Interviewer: The target is bacterial ribonuclease H: MRTSEEQSAADAEQESPTRSVVIYTDGACSGNPGPGGWGAVLRYGEHDKELYGGEARTTNNRMELMAAIMALEALKRPLSVRLHTDSTYVRNGITSWIHGWKRSGWRTRDRKPVKNADLWQRLDAIAARHDIEWRWVRGHNGDAGNERADALACRGRDEARAG

The starting nanobody, numbered sequentially, is: EVQLVESGGGVVQPGGSLRLSCAASGFTISDYVMYWYRQAAGIERELIASITRGGYIAYADSVKGRFTISRDNSENTMYLQMNSLRAEDTGLYYCVKFSFSGLGGVVRYSGPHWGQGTLVTVSS

Co-folded model of the target and the binder:
Amino acid sequence: MRTSEEQSAADAEQESPTRSVVIYTDGACSGNPGPGGWGAVLRYGEHDKELYGGEARTTNNRMELMAAIMALEALKRPLSVRLHTDSTYVRNGITSWIHGWKRSGWRTRDRKPVKNADLWQRLDAIAARHDIEWRWVRGHNGDAGNERADALACRGRDEARAG
Amino acid sequence: EVQLVESGGGVVQPGGSLRLSCAASGFTISDYVMYWYRQAAGIERELIASITRGGYIAYADSVKGRFTISRDNSENTMYLQMNSLRAEDTGLYYCVKFSFSGLGGVVRYSGPHWGQGTLVTVSS
């Protein structure tokens, strides 16, 4: 009597998704280059942390990378992470390009640095610390976390433009 | 006031060793991810080593096995032990912090803080 029901209840409770840190990221930029911003929302259970920043002269791809980097660097210890981004640039880098870049010393065939190598090296270093499930999402799909990350990115862009 | 002061650079023969220091003031070094970068003449800065707040360490492939990053929290100082030095290791070595302290629910990133750099020359 005690073994079956106790195990079932315990197993159900331990499978709760509240064990992972859920991260939403977004980048925004007016122009290429131009003022840009990035935003990140980090959730663990009922706790939220929101990060943002901006640069007066940057690109959307750089802001998408910054959002992921800054969110992961905010974590104090190795964690399970579900990280949401709508960036195909980040997706293609993580799933495909990065292995070749590491072998080539972060240089192209023409011996020039890989575009945004500074940020890619930083992302590679911090991402290796965590158990990351990358979630490739469509932008503007109504999820409150995705929308908030977008708002933070836009705030960072607008502050960088003004200042 | 945030300051990062690198030291320990110098002239060394190929195969030699140097130990670089990054003394931090105005913040607690273990609260941030800390990085070592280097820059050779005519080349972009290269990330070579990092240490996270929890002490997780990563190296660029070009230095792995030869360089060791470490941190002494009681001295608020980060180190880079460089062994088996090669001519291509010549450059200006910088430490930097990129992360920021959390405040309440919303935190704004205020940009990187770089040290002044310390020069390493590997020559025969």

Designer: All structures and outcomes here are computed predictions, untested by experiment.

Interviewer: Does binding survive the nanobody substitution Ile57 to Thr intact?

Designer: Yes, and it is predicted to improve. In CDR2, Ile57 has no lasting target contact, whereas Thr grazes target Arg129. Binder Gly54 also gains a backbone hydrogen bond with target Lys76, so the benefit may be indirect. This mutant becomes the incumbent, the design to build on.

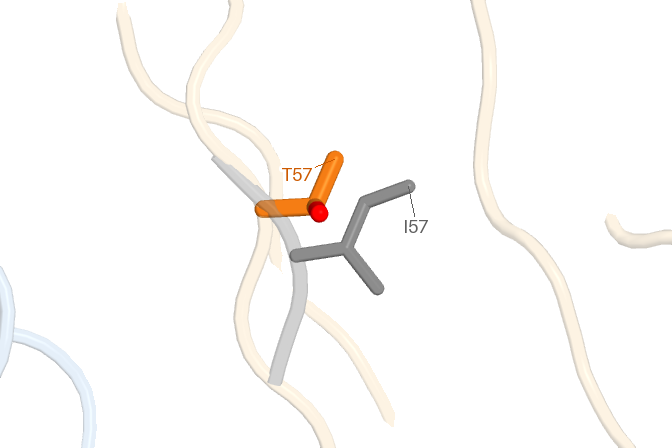
Ile57 to Thr, with the old side chain gray, the new orange, and no target residue (blue in other close-ups) near enough to draw. Throughout, dashed lines are the polar contacts of just the one model drawn; the text goes by what most predictions agree on, which may be fewer bonds.

Interviewer: Does combining Arg53 to Phe, Tyr56 to Phe and Val107 to Thr improve binding?

Designer: No, predicted binding is far worse. No reliable pose emerges, so I cannot assign blame. In the incumbent, Arg53 hydrogen-bonds to the target's Ala74 backbone, which a Phe side chain cannot do, and Val107 in CDR3 rests on target Leu51, where polar Thr may fit poorly.

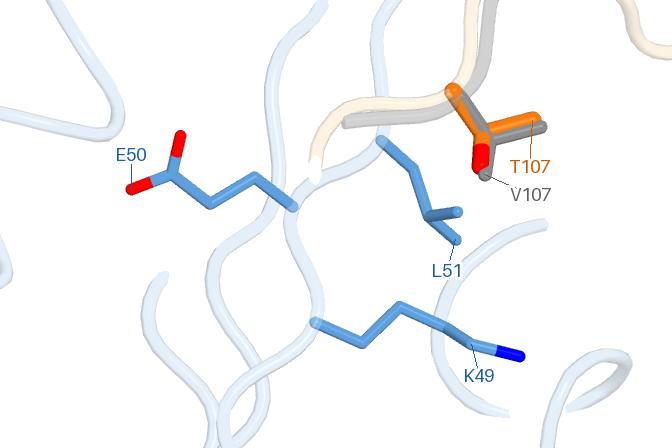
Val107 to Thr beside target Lys49, Glu50 and Leu51.

Interviewer: Does Tyr56 to Phe alone favour binding or disfavour it?

Designer: The prediction disfavours it. Both rings lie against target Pro78 and Arg129, so the contacts don't explain why losing the hydroxyl matters.

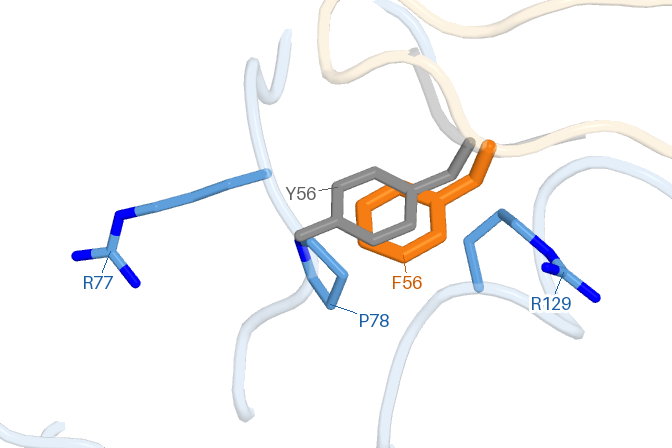
Tyr56 to Phe beside target Arg77, Pro78 and Arg129.

Interviewer: Should the combination of Arg53 to Phe, Gly54 to Trp and Phe98 to Gln be avoided?

Designer: No, it boosts predicted binding and becomes the incumbent. Trp54 trades glycine's backbone hydrogen bond for packing across target Lys76, Arg77, Pro78 and His130, a loop surface that plausibly suits a broad ring. Phe53 loses the bond to target Ala74 but meets Leu75 and Lys76, while Gln98 in CDR3 only brushes target Arg122, where Phe rested. No substitution earns sole credit.

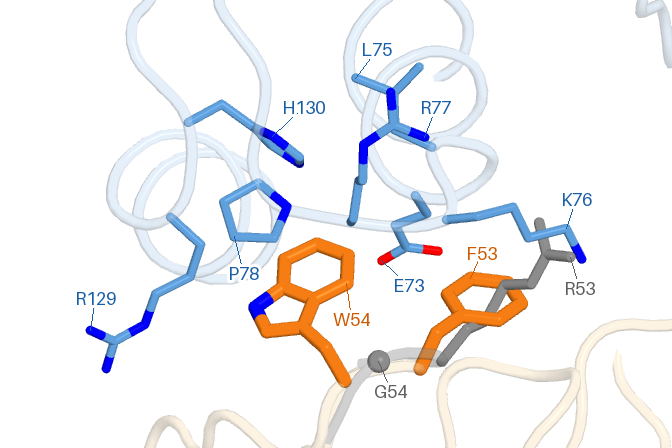
Arg53 to Phe and Gly54 to Trp beside target Leu75, Lys76, Arg77, Pro78 and His130.

Interviewer: Should I prioritize a mutant with Trp54 to Asp, Val106 to Ile and Val107 to Thr?

Designer: No, predicted binding falls steeply. Asp54 forms a salt bridge with target Arg129 but gives up the ring's packing. Ile106 keeps valine's contacts, while Thr107 retains its backbone bonds but leaves target Leu51. Lost nonpolar contact probably outweighs the new charge pair.

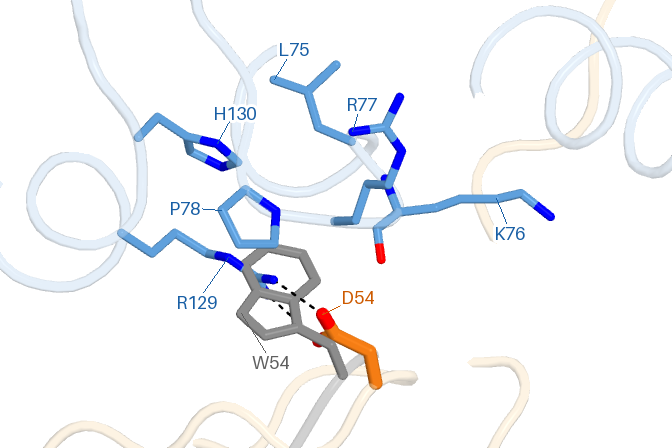
Trp54 to Asp beside target Lys76, Pro78, Arg129 and His130.

Interviewer: Does binding survive Asp31 to Glu, Trp54 to Lys and Val106 to Trp intact?

Designer: No, it is predicted to weaken greatly, with no dependable pose. Asp31 in CDR1 only skims target Lys76, and Val106 lies on target Glu50 and Tyr52. One suspect is Lys54, which would bring positive charge near target Lys76 and Arg77.

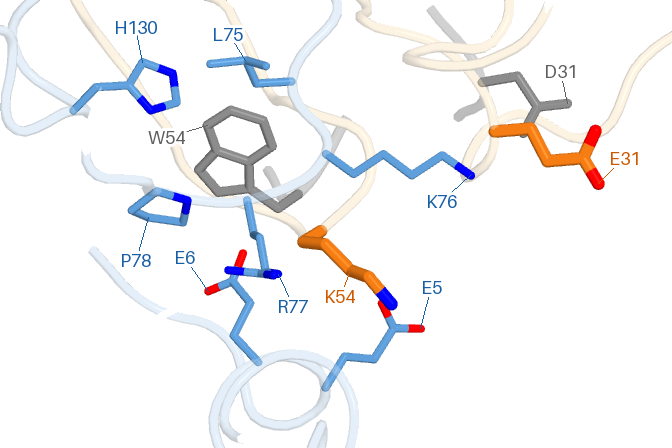
Trp54 to Lys and Asp31 to Glu, with target Glu5, Glu6, Lys76 and Arg77.

Interviewer: Does Gly105 to Asp improve binding?

Designer: No, it makes modelled binding far worse and leaves the pose uncertain. This CDR3 glycine pairs its backbone with that of target Glu50. In this incumbent, the loop may need glycine's flexibility, or may hold Asp too near the target's acidic residues.

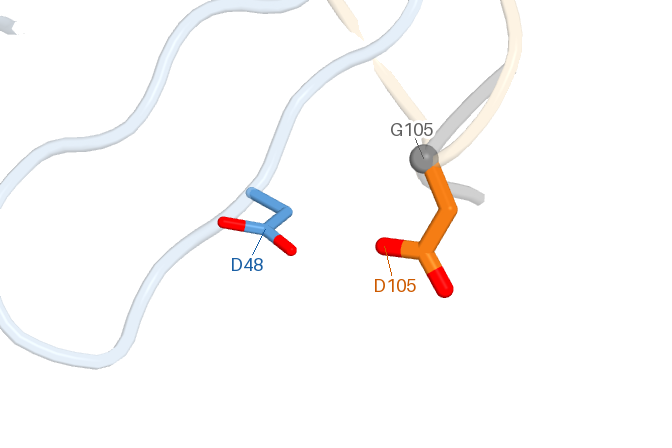
Gly105 to Asp beside target Asp48.

Interviewer: Do Tyr35 to Gln, Gly105 to Tyr and Tyr109 to Phe together favour binding or disfavour it?

Designer: They strongly disfavour it in the prediction, and no trustworthy pose remains. All alter interface residues: Tyr35 in CDR1 hydrogen-bonds to target Glu73 and Arg122, Gly105 pairs with target Glu50, and Tyr109 in CDR3 covers target Trp38, Met66 and Met70. Their effects cannot be separated.

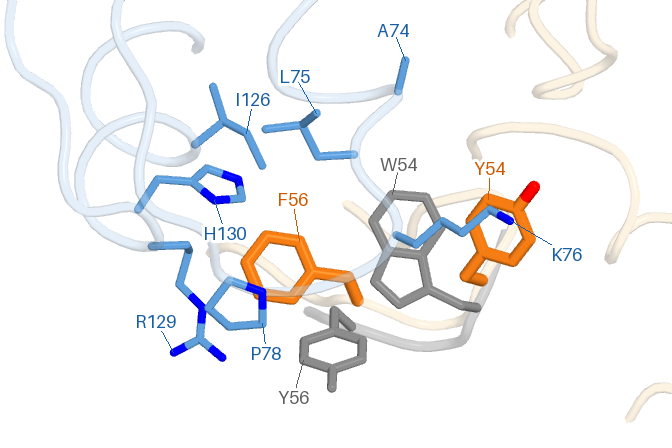
Trp54 to Tyr and Tyr56 to Phe, with the old binder laid onto the new pose, beside target Lys76, Pro78, Ile126 and Arg129.

Interviewer: And should Trp54 to Tyr, Tyr56 to Phe and Tyr109 to Phe, the mutant just before that one in the series, be avoided?

Designer: Yes, predicted binding drops sharply against the same incumbent. The pose shifts, and Tyr54 keeps only target Lys76. Phe56 spreads onto target Pro78, Ile126 and His130, but Phe109 loses target Met66 and binder Phe100 loses target Met70. The new packing apparently fails to repay those losses.

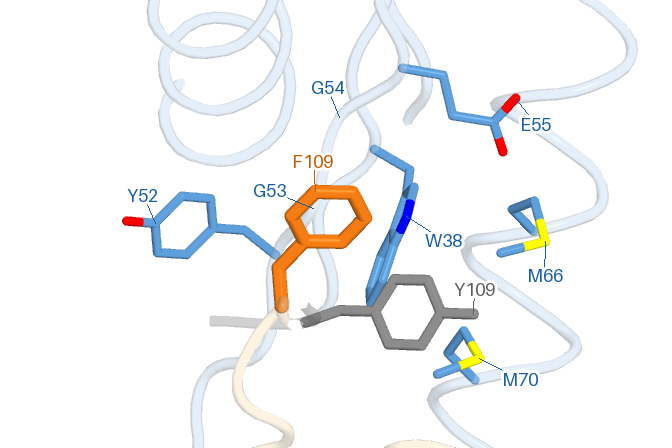
Tyr109 to Phe in the mutant carrying Gln35 and Tyr105, laid onto the earlier pose, beside target Trp38, Tyr52, Met66 and Met70.

Interviewer: Should I prioritize Trp54 to Gln with Ala58 to Leu and Gln98 to Arg?

Designer: No, expected binding falls a long way, without a credible pose. Gln54 removes the broad ring, Leu58 in CDR2 may crowd target Ala125, and Arg98 would sit near the like-charged target Arg122. Any of these could contribute.

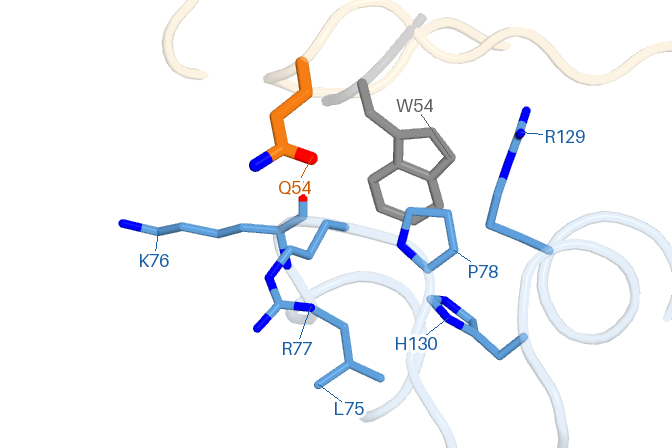
Trp54 to Gln beside target Lys76, Arg77, Pro78 and His130.

Interviewer: Does binding survive Phe53 to Arg, Tyr56 to Ser and Gly105 to Asp intact?

Designer: Yes, and it is predicted to improve greatly, making this the incumbent. Arg53 regains its bond to the target's Ala74 backbone, despite the nearby positive Lys76. Ser56 stays against target Arg129 and adds a hydrogen bond. Asp105 loses glycine's backbone bond and merely brushes target Lys49 and Glu50. Since Asp105 alone is so damaging, its effect seems to depend on the accompanying CDR2 residues.

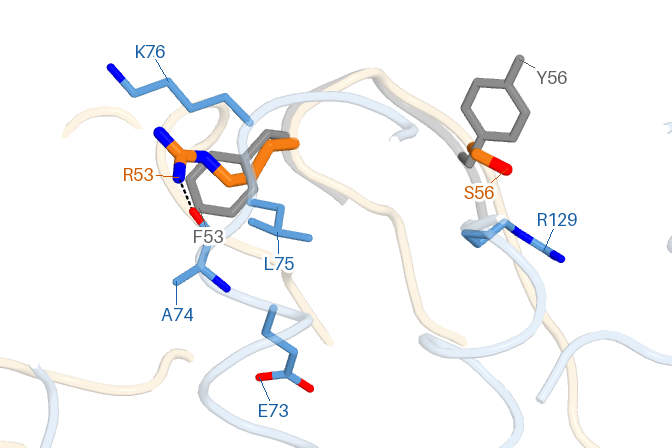
Phe53 to Arg and Tyr56 to Ser beside target Ala74, Lys76 and Arg129.

Interviewer: Does Ser56 to Leu improve binding?

Designer: No, computed binding is worse. Leu still touches target Arg129, but its side chain cannot hydrogen-bond, suggesting that serine's small polar group is what helps.

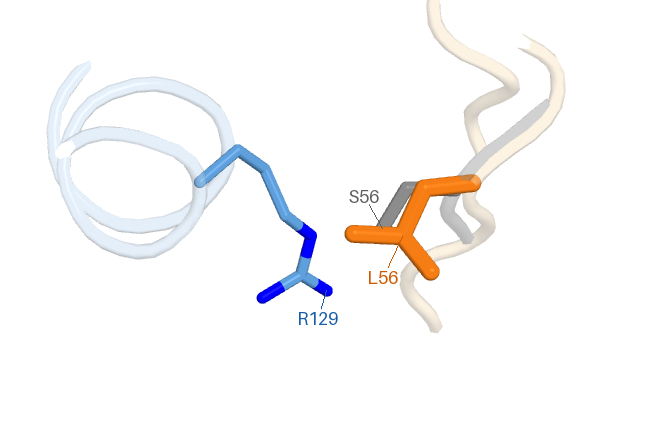
Ser56 to Leu beside target Arg129.

Interviewer: Do Phe100 to Arg, Gly102 to Ile and Val107 to Ile favour binding or disfavour it?

Designer: The prediction favours them, and this CDR3 mutant becomes the incumbent. Ile107 keeps the backbone bonds to target Glu50 and Tyr52 and reaches Lys49 as well as Leu51. Binder Tyr109 exchanges target Met66 for Leu51. Arg100 gives up target Met70, and neither it nor Ile102 makes lasting contact. Fuller packing by Ile107 is a plausible cause, though it is not isolated.

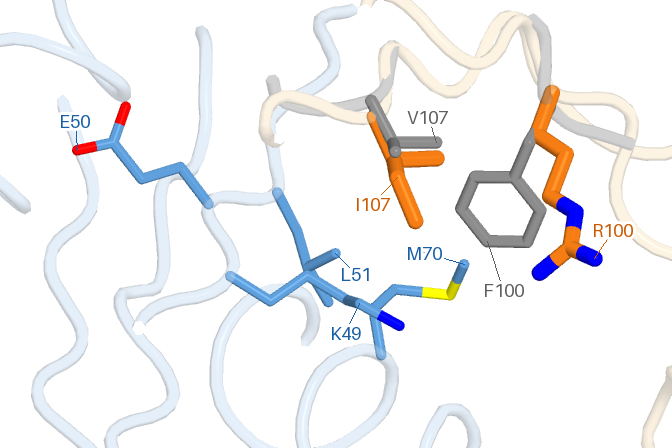
Val107 to Ile and Phe100 to Arg, with target Lys49, Glu50, Leu51 and Met70.

Interviewer: Should Trp54 to Ile be avoided?

Designer: Yes, predicted binding drops heavily. Ile keeps target Lys76, Arg77 and Arg129 but misses Pro78 and His130. Being hydrophobic seems insufficient without the ring's reach.

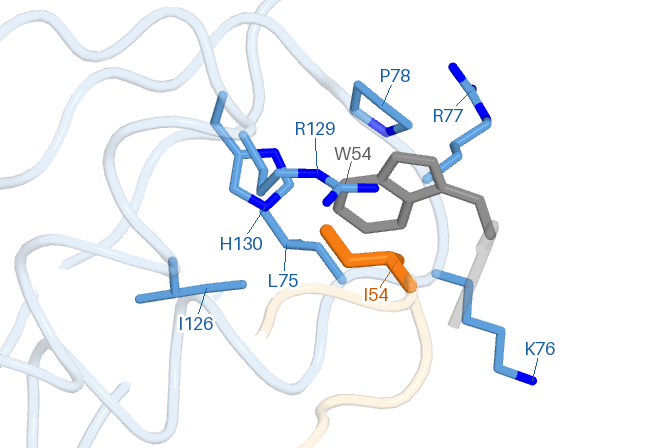
Trp54 to Ile beside target Lys76, Arg77, Pro78, Arg129 and His130.

Interviewer: Should I prioritize Arg53 to Glu with Gln98 to Val and Val106 to Tyr?

Designer: No, modelled binding falls severely. Glu53 loses target Ala74 and Lys76, although its charge might seem to suit the lysine, and Val98 scarcely reaches target Met70, where Gln rests. Tyr106 adds target Leu152 and Arg155, apparently without compensating.

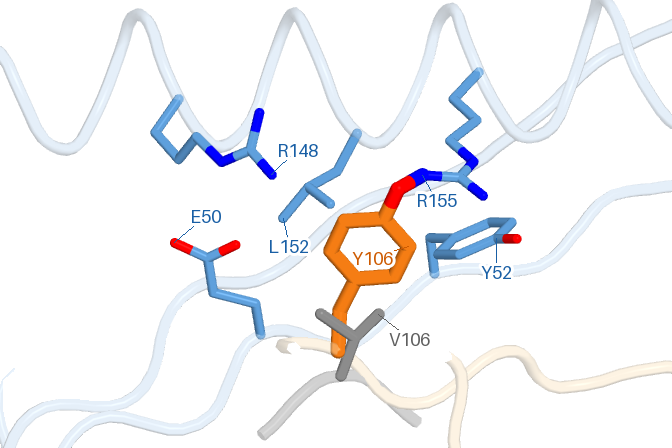
Val106 to Tyr beside target Glu50, Tyr52, Leu152 and Arg155.

Interviewer: Does binding survive Trp54 to Tyr alone?

Designer: Not intact; it is predicted to weaken. Tyr keeps most of the packing and hydrogen-bonds to target His130, but loses target Arg129. The smaller ring seems only a partial replacement.

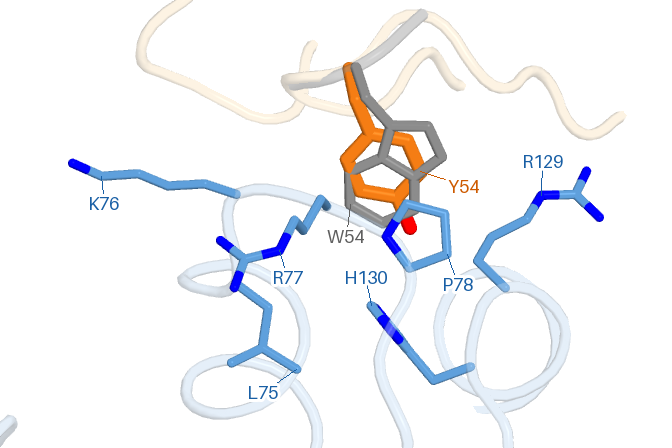
Trp54 to Tyr beside target Lys76, Pro78, Arg129 and His130.

Interviewer: Which design comes out best?

Designer: The incumbent carrying Trp54, Ser56, Thr57, Gln98, Arg100, Ile102, Asp105 and Ile107. Its interface is confidently modelled, and it is predicted to bind far better than the start: EVQLVESGGGVVQPGGSLRLSCAASGFTISDYVMYWYRQAAGIERELIASITRWGSTAYADSVKGRFTISRDNSENTMYLQMNSLRAEDTGLYYCVKQSRSILGDVIRYSGPHWGQGTLVTVSS

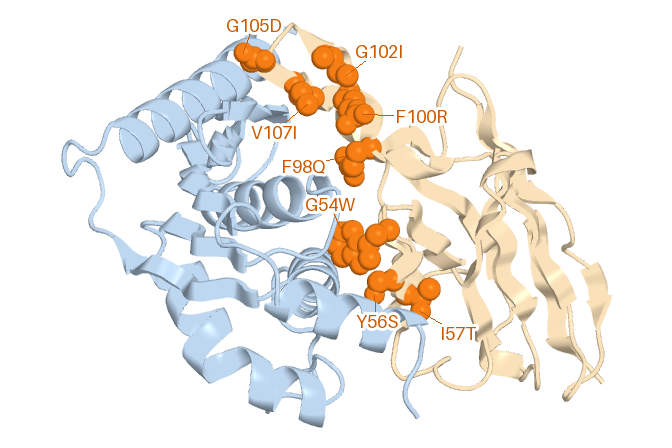
The final complex, target pale blue and binder pale orange, with side chains that differ from the start as orange spheres.

Interviewer: What does this target want from a binder?

Designer: In CDR2, the predictions favour a broad Trp54 across target Lys76, Arg77, Pro78, Arg129 and His130. Around it, they favour Arg53 bonding to the target's Ala74 backbone, and small polar Ser56 and Thr57 beside target Arg129.

In CDR3, they favour backbone pairing with target Glu50 and Tyr52, nonpolar Ile107 on target Leu51, and aromatic Tyr109 against target Trp38 and Met70. The best design also keeps Tyr35 bonded to target Glu73 and Arg108 paired with target Glu159, though none of these residues is varied alone.

They argue against smaller or charged residues at binder position 54, purely hydrophobic ones at 56 and, less certainly, Glu53 or Thr107. Asp105 calls for caution, since it fares well only alongside Arg53 and Ser56.